# Redesigning a minibinder for a YhcH/YjgK/YiaL family protein

The target is a YhcH/YjgK/YiaL family protein.

Target sequence: MIIGNIEHLDRIPYLPQKLKNAIEYVRDNVNANTPLGRYEIDENIFFMVSDNSTRLATDANPEYHRRYIDIQIVLNGAEGMAFSALPAHTEVIEDRLIQDDIAFVKTPSEETMFIAHANDFVIFYPGELHKPLCAINQQLAKIRKVVVKVDINCL

Starting binder: NELSALGLLNFDYEKLTKEDVEEMLKILKKYKKKFEKKYGKGPKIDSKKAREISKKIDDSLRYLEGYKDFGNSAEFRNNARVQAEDLEELASQ

The predicted pose of the binder on its target:
């Protein structure tokens, strides 16, 4: 996983060019007036613009993917993103990897929290466990965010 | 209100299926049709509140059309619920 800011991509050495290009596209083309919904950059790269709300971290289960890389970008507000450096190893809650490229597991004990502010992002590769939309200090908040999906096979 | 009678908040948003999303789309399209017949379309709507509801309907529809690529993600499920709750609250005032 890679943590960064959309205004400071040059601080990340060896960032795959397709991931860098996708982040630059969002930075340059998505703003507060962009309608919600799905957008396509190319056949392997698409993104969702949302006005979402955080939920208590204790009410949520972390997820992982098998095929698509997630680039989770906060455009407005702040979001807790919990993750683990370990592969998923806890009880499987829901396995939809075949039909939806997603699985959910119980929160592991080694969970770490990153607080993403506006223009911050996290890149989650396939197999990397993450719990997005966590409330900060148990305070529910509204956020505007983008989730970019990049097919791992196109890198 | 008419939206409440259509049952948009009755879905299990923690376990949405593609079939659930398709039904949500049908509900919203039916509501949009009735709403536009009563209030008109987009910028022609005289009431500020009715324009706000109209925009929310359109945002919700456009968002749900993305389920093919983002269905069952935490972001998709949560935002689908948030949009439904916001629209229900707005329509109830």
């Amino acid at each position: 996983m890679i943590i960064g800011n959309i205004e400071h991509l040059d601080r990340i050495p060896y960032l795959p060019q397709k991931l860098k290009n996708a982040i630059e596209y969002v930075r340059d083309n998505v703003n507060a007036n962009t309608p919600l919904g799905r957008y396509e950059i190319d056949e392997n790269i698409f993104f969702m613009v949302s006005d979402n709300s955080t939920r208590l971290a204790t009410d949520a289960n972390p997820e992982y993917h098998r095929r698509y890389i997630d680039i989770q970008i906060v455009l407005n507000g702040a979001e807790g993103m919990a993750f683990s450096a370990l592969p998923a190893h806890t009880e499987v809650i829901e396995d939809r990897l075949i039909q939806d490229d997603i699985a959910f597991v119980k929160t592991p004990s080694e969970e770490t929290m990153f607080i993403a502010h506006a223009n911050d992002f996290v890149i989650f590769y396939p197999g990397e466990l993450h719990k997005p939309l966590c409330a900060i200090n148990q305070q529910l908040a509204k956020i505007r965010k983008v989730v970019v999906k990049v097919d791992i096979n196109c890198l | 209100n008419e939206l409440s009678a259509l049952g948009l908040l009755n879905f299990d948003y923690e376990k949405l299926t593609k079939e659930d999303v398709e039904e949500m789309l049908k509900i919203l399209k039916k509501y949009k049709k009735k709403f536009e017949k009563k209030y008109g379309k987009g910028p022609k709507i005289d009431s500020k509140k009715a324009r706000e509801i109209s925009k929310k309907i359109d945002d919700s529809l456009r968002y749900l059309e993305g389920y093919k690529d983002f269905g069952n993600s935490a972001e998709f499920r949560n935002n689908a619920r948030v949009q439904a709750e916001d629209l229900e609250e707005l329509a109830s005032q």

All structures and binding effects described here were computed, not measured.

## 1. Positions 78 and 83

Changing asparagine 78 to histidine and glutamine 83 to valine, both in the binder's fourth helix, weakened predicted binding. Asn78 had hydrogen-bonded to the target's Asn52 and Ser53 backbone and rested against Leu133; histidine kept only the Ser53 bond. Valine, having no polar group, lost Gln83's bond to the target's Asp51 backbone. Either loss could have mattered, and the starting binder remained the working design.

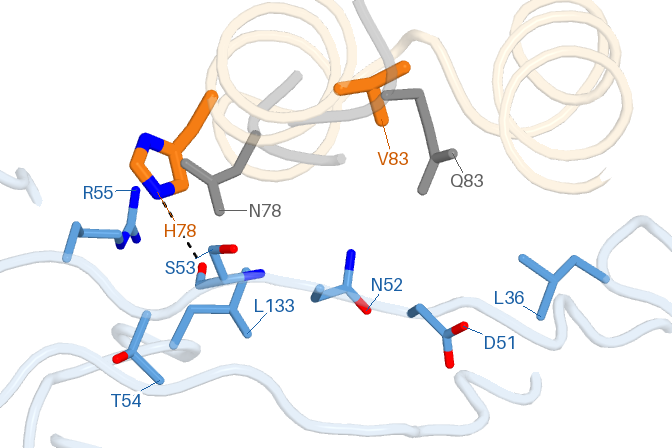
Asparagine 78 to histidine and glutamine 83 to valine, with old side chains gray, new ones orange, and target residues including Asp51, Asn52 and Ser53 blue. Only one of the repeated predictions is pictured each time, with dashes for its possible hydrogen bonds; only those that persist from model to model count as bonds in the text.

## 2. Position 75

With glutamate 75 to aspartate, in the fourth helix, the binder was predicted to associate far more readily. Glutamate had formed a salt bridge with the target's Lys145 but lay near two other acids, Glu63 and Glu79. The shorter aspartate kept that bridge, a backbone bond to Asn52, and packing against Pro132, Leu133 and Val147. It gave up a hydrogen bond to Gln72 but stood clear of Glu63, so reduced repulsion plausibly explained the gain. This became the working design.

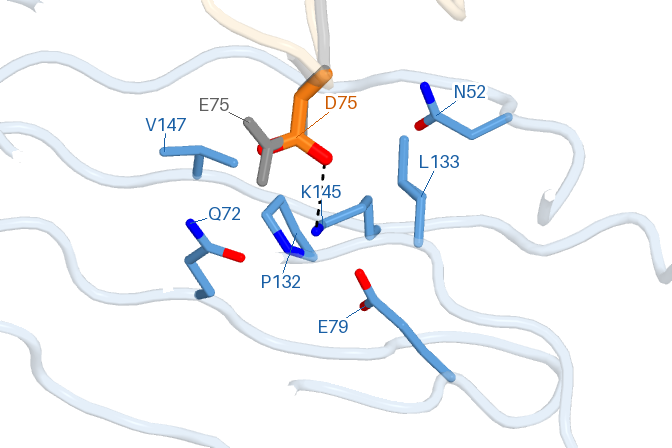
Glutamate 75 to aspartate among the target's Asn52, Gln72, Glu79 and Lys145.

## 3. Positions 70 and 76

Taking on phenylalanine 70 to leucine, in the loop before the fourth helix, and phenylalanine 76 to tryptophan, within that helix, brought a predicted loss of binding. Phe70 had touched the target's Phe46, Phe47, Met48, Val147 and Lys149, whereas leucine reached only Phe46. Tryptophan simply preserved position 76's contact with Met48. Lost aromatic packing was a likely cause, though the binder's Asp75 also returned near the target's Glu63. Neither replacement was kept.

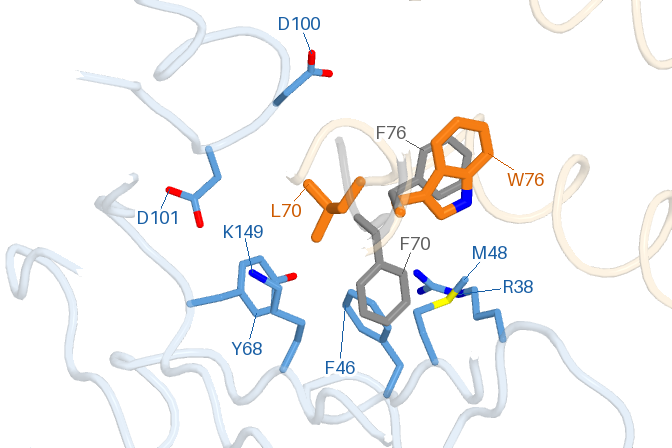
Phenylalanine 70 to leucine and phenylalanine 76 to tryptophan beside the target's Phe46, Met48 and Lys149.

## 4. Positions 67 and 72

Tyrosine 67 to glycine, in the third helix, and asparagine 72 to histidine, in the following loop, made for a better predicted binder. Tyrosine had made no lasting contact, and glycine only grazed the target's Met48. Asparagine had brushed the target's Arg96, Asp100, Ile102 and Phe104; histidine brushed just the last two. The binder's Asp69 even lost its salt bridge to the target's Arg38, so the contacts did not explain the gain. Both replacements entered the working design.

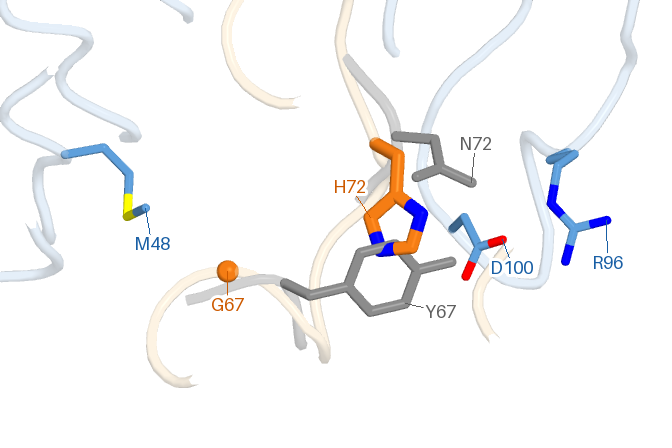
Tyrosine 67 to glycine and asparagine 72 to histidine near the target's Met48, Arg96 and Asp100.

## 5. Positions 25, 63 and 79

The variant combining leucine 25 to isoleucine, tyrosine 63 to isoleucine and asparagine 79 to serine was modelled as the stronger binder. Position 25, in the second helix, made no stable contact either way. In the third helix, Ile63 retained tyrosine's packing on the target's Leu36 and Ser50 but left Met48. In the fourth, Ser79 kept the bond to the target's Asp51 backbone but no longer packed against Ser50. Smaller side chains may have fitted more comfortably, though no replacement was tested alone. All three were carried forward.

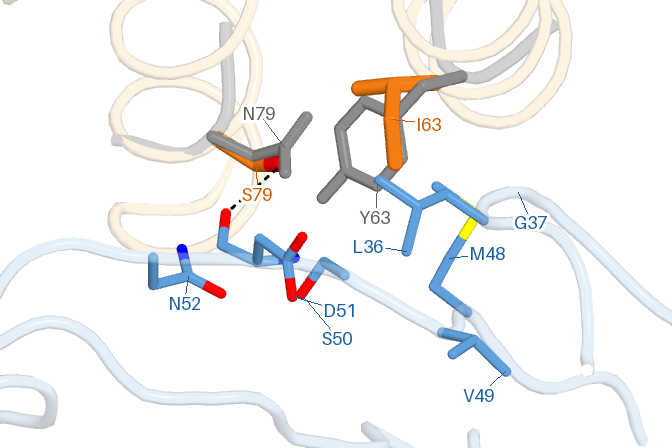
Tyrosine 63 to isoleucine and asparagine 79 to serine beside the target's Leu36, Ser50 and Asp51.

## 6. Positions 2, 71 and 77

With glutamate 2 to leucine, glycine 71 to arginine and arginine 77 to lysine, predicted binding strength persisted. Position 2, in the first helix, never engaged the target. Loop residue Gly71 had shared a backbone hydrogen bond with the target's Asp100, which arginine merely grazed. In the fourth helix, Lys77 lost arginine's salt bridge to the target's Glu94, but also its like-charge approach to Arg96. A new bond from the binder's His72 to Asp100 perhaps helped compensate. The working design stood.

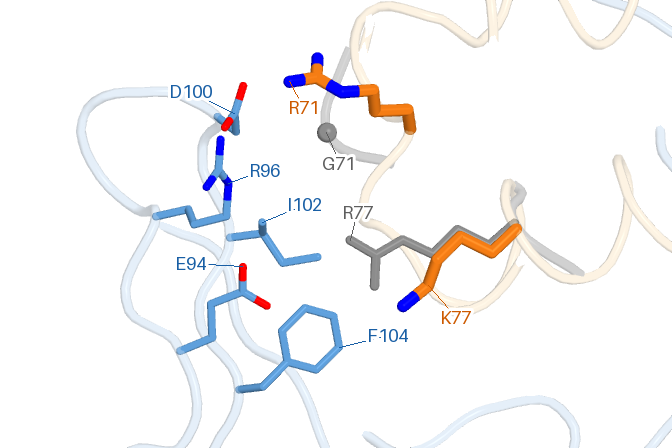
Glycine 71 to arginine and arginine 77 to lysine near the target's Glu94, Arg96 and Asp100.

## 7. Position 4

The serine 4 to lysine variant was predicted to associate about as readily as the working design. Neither side chain engaged the target from the first helix, although the binder's His72 gained packing against the target's Arg96. Serine was retained.

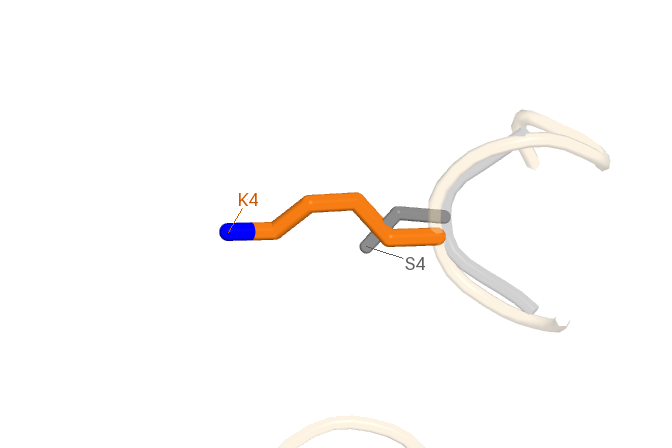
Serine 4 to lysine, with no target residue close enough to draw.

## 8. Positions 57, 78 and 83

Introducing isoleucine 57 to valine, asparagine 78 to serine and glutamine 83 to isoleucine reduced predicted binding. Position 57, in the third helix, had no regular target partner. In the fourth, Ser78 kept the bonds to the target's Asn52 and Ser53 but packed on Asn52 instead of Leu133, while Ile83 lost glutamine's faint contacts with Leu36 and Asp51. The binder's Arg62 and Arg77 also lost packing. As in variant 1, losing Leu133 may have contributed, but position 83 had again changed too. None was kept.

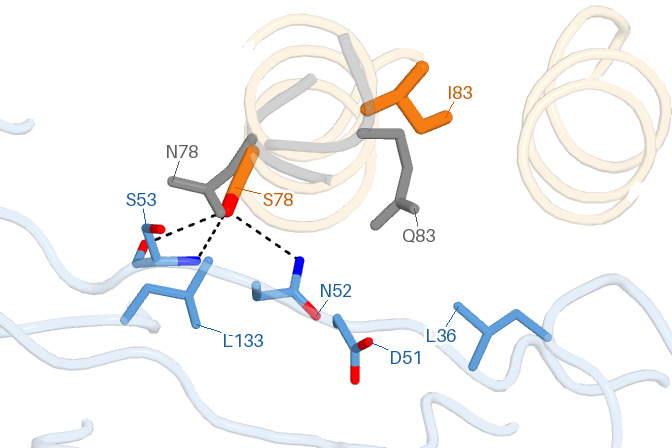
Asparagine 78 to serine and glutamine 83 to isoleucine near the target's Asp51, Asn52, Ser53 and Leu133.

## 9. Position 22

Glutamate 22 to aspartate made for an essentially unchanged predicted binder. It shortened an acidic side chain in the second helix that had no lasting target contact before or after. The working design kept glutamate.

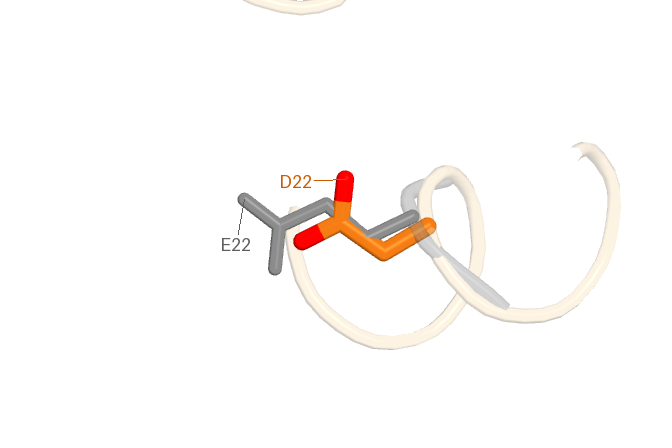
Glutamate 22 to aspartate, with no target residue nearby.

## 10. Position 48

The lysine 48 to proline variant was modelled as neither stronger nor weaker. Proline can disrupt helices, but this third-helix position, which engaged the target with neither residue, apparently tolerated it. It was not adopted.

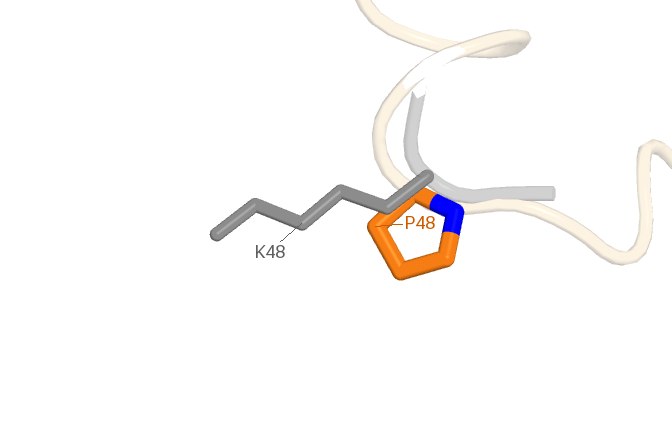
Lysine 48 to proline, with no target residue in drawing range.

## 11. Position 13

For tyrosine 13 to phenylalanine, computed binding held steady. Neither ring contacted the target from this loop. Elsewhere, the binder's Arg77 left the target's Phe104 and its Ser79 lost the Asp51 bond, without evident cost. Tyrosine stayed.

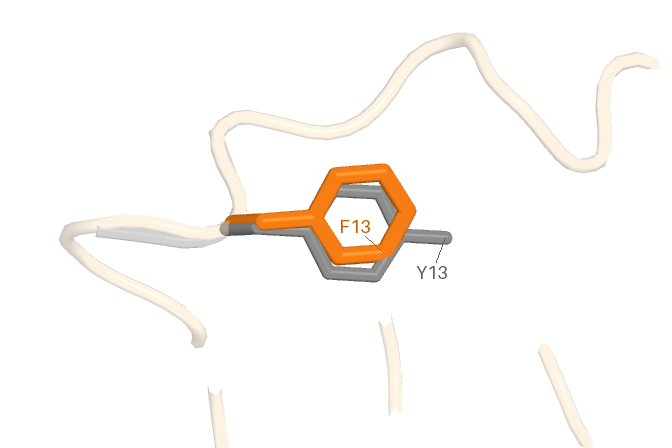
Tyrosine 13 to phenylalanine, with no target residue close by.

## 12. Position 71

With glycine 71 to arginine alone, the binder was expected to associate about as readily as before. The loop lost glycine's backbone bond to the target's Asp100, and arginine sat near the likewise positive Arg96. The binder's Arg77 also lost its bridge to the target's Glu94. His72 of the binder again bonded to Asp100, possibly offsetting these losses. Glycine remained.

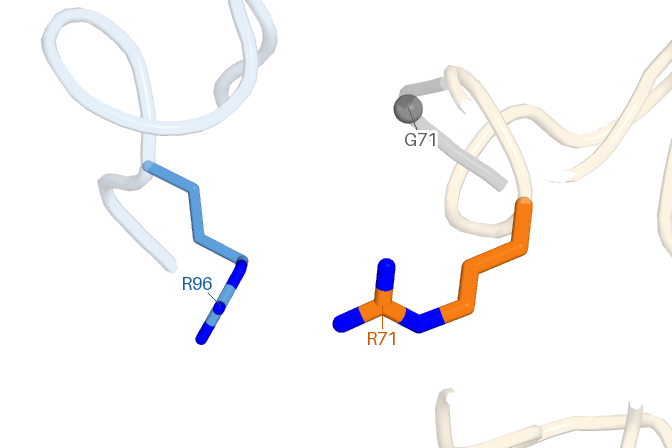
Glycine 71 to arginine near the target's Arg96, with the old binder overlaid on the new pose.

## 13. Positions 71 and 84

Pairing glycine 71 to arginine with alanine 84 to serine caused a large predicted loss of binding. Arg71 traded glycine's backbone bond for a salt bridge with the target's Asp100, but the binder's Ala74 lost its backbone bond to the target's Glu63. Position 84, in the fourth helix, made no steady contact either way. Since Arg71 alone had been neutral, the result implicated Ser84, at least in this pairing. Serine favors helices less than alanine and may have unsettled this one. Both were discarded.

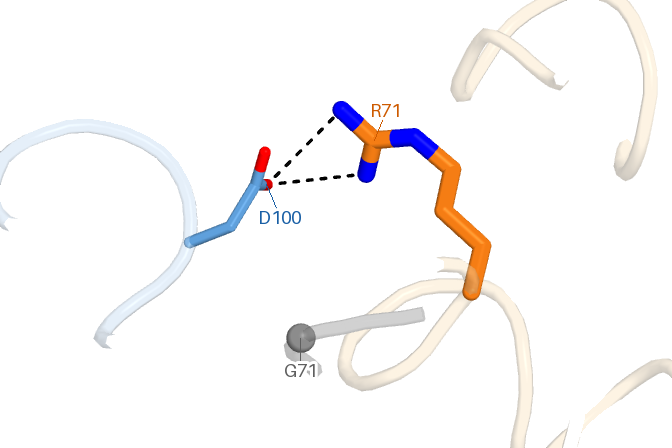
Glycine 71 to arginine beside the target's Asp100, with the old binder overlaid on the new pose.

## 14. Position 5

Alanine 5 to serine left the predicted binder about as good as before. This first-helix position lay outside the interface with either residue, so the added hydroxyl found no target partner. Alanine was kept.

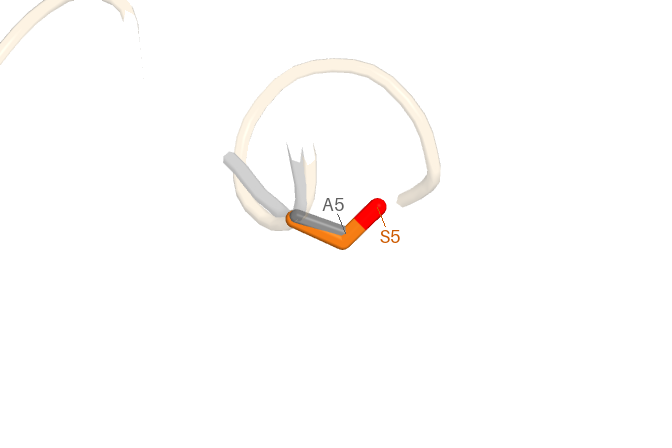
Alanine 5 to serine, with no target residue near enough to show.

## 15. Position 43

The proline 43 to glutamate variant was neither stronger nor weaker in the prediction. It added charge and flexibility to a loop position that engaged the target in neither form. The working design was unchanged.

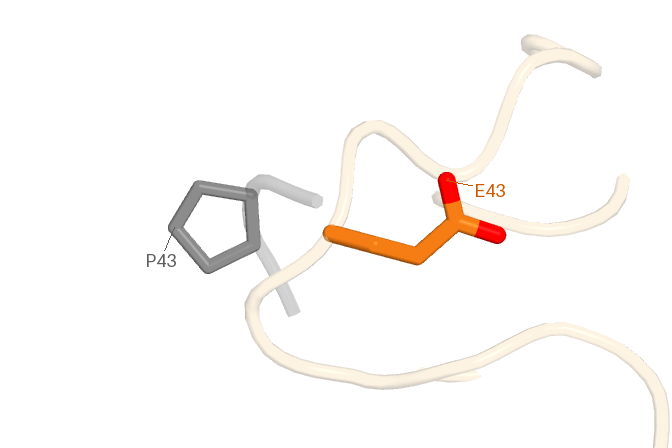
Proline 43 to glutamate, with the old binder overlaid on the new pose and no target residue nearby.

## 16. Position 62

For arginine 62 to glutamine, in the third helix, predicted binding stayed about level. Arginine had packed against the target's Pro35 and Leu36 and hydrogen-bonded to the Leu36 backbone. Glutamine only skimmed the stretch from Pro35 to Arg38, suggesting that those firmer contacts were dispensable. Arginine stayed.

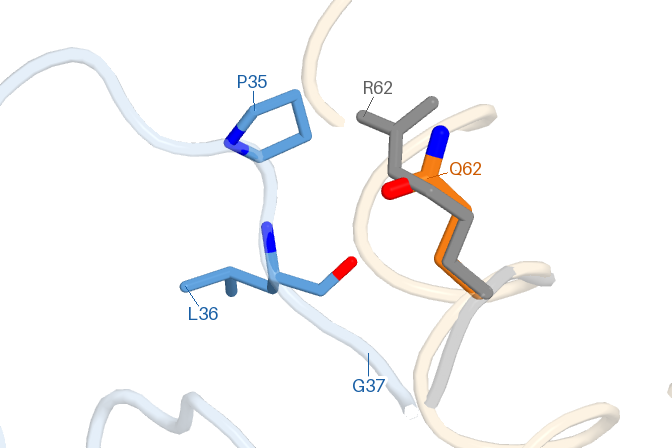
Arginine 62 to glutamine beside the target's Pro35, Leu36 and Gly37.

## The final design

Variant 5 was the best overall, predicted to bind far better than the start, with a confidently modelled interface. It carried Ile25, Ile63, Gly67, His72, Asp75 and Ser79.

Final binder: NELSALGLLNFDYEKLTKEDVEEMIKILKKYKKKFEKKYGKGPKIDSKKAREISKKIDDSLRILEGGKDFGHSADFRNSARVQAEDLEELASQ

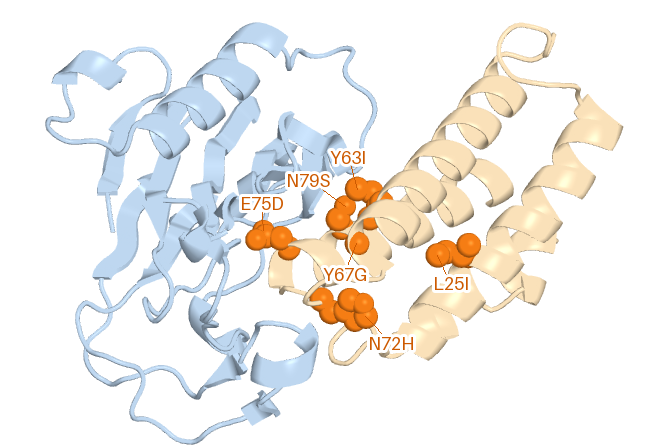
The final complex, with the target pale blue, the binder pale orange and side chains that differ from the start as orange spheres.

The predictions favored an interface built from the binder's third and fourth helices and their connecting loop. The clearest preference was a short acid at binder position 75, reaching the target's Lys145 while avoiding Glu63. Grouped replacements also supported an aromatic ring at 70 against the target's Phe46 and Lys149, asparagine at 78 spanning its Asn52, Ser53 and Leu133, and Gly67 together with His72. Compact Ile63 and Ser79 suited the target's Leu36 and Asp51 backbone, respectively. The binder's Arg77 and Asp86 supplied salt bridges to the target's Glu94 and Lys142, though the first appeared dispensable and the second went untested.

The predictions argued against a longer acid at 75, Leu70 with Trp76, replacing Asn78 alongside a hydrophobic residue at 83, and Ser84 with Arg71. Single replacements far from the interface offered no predicted gain.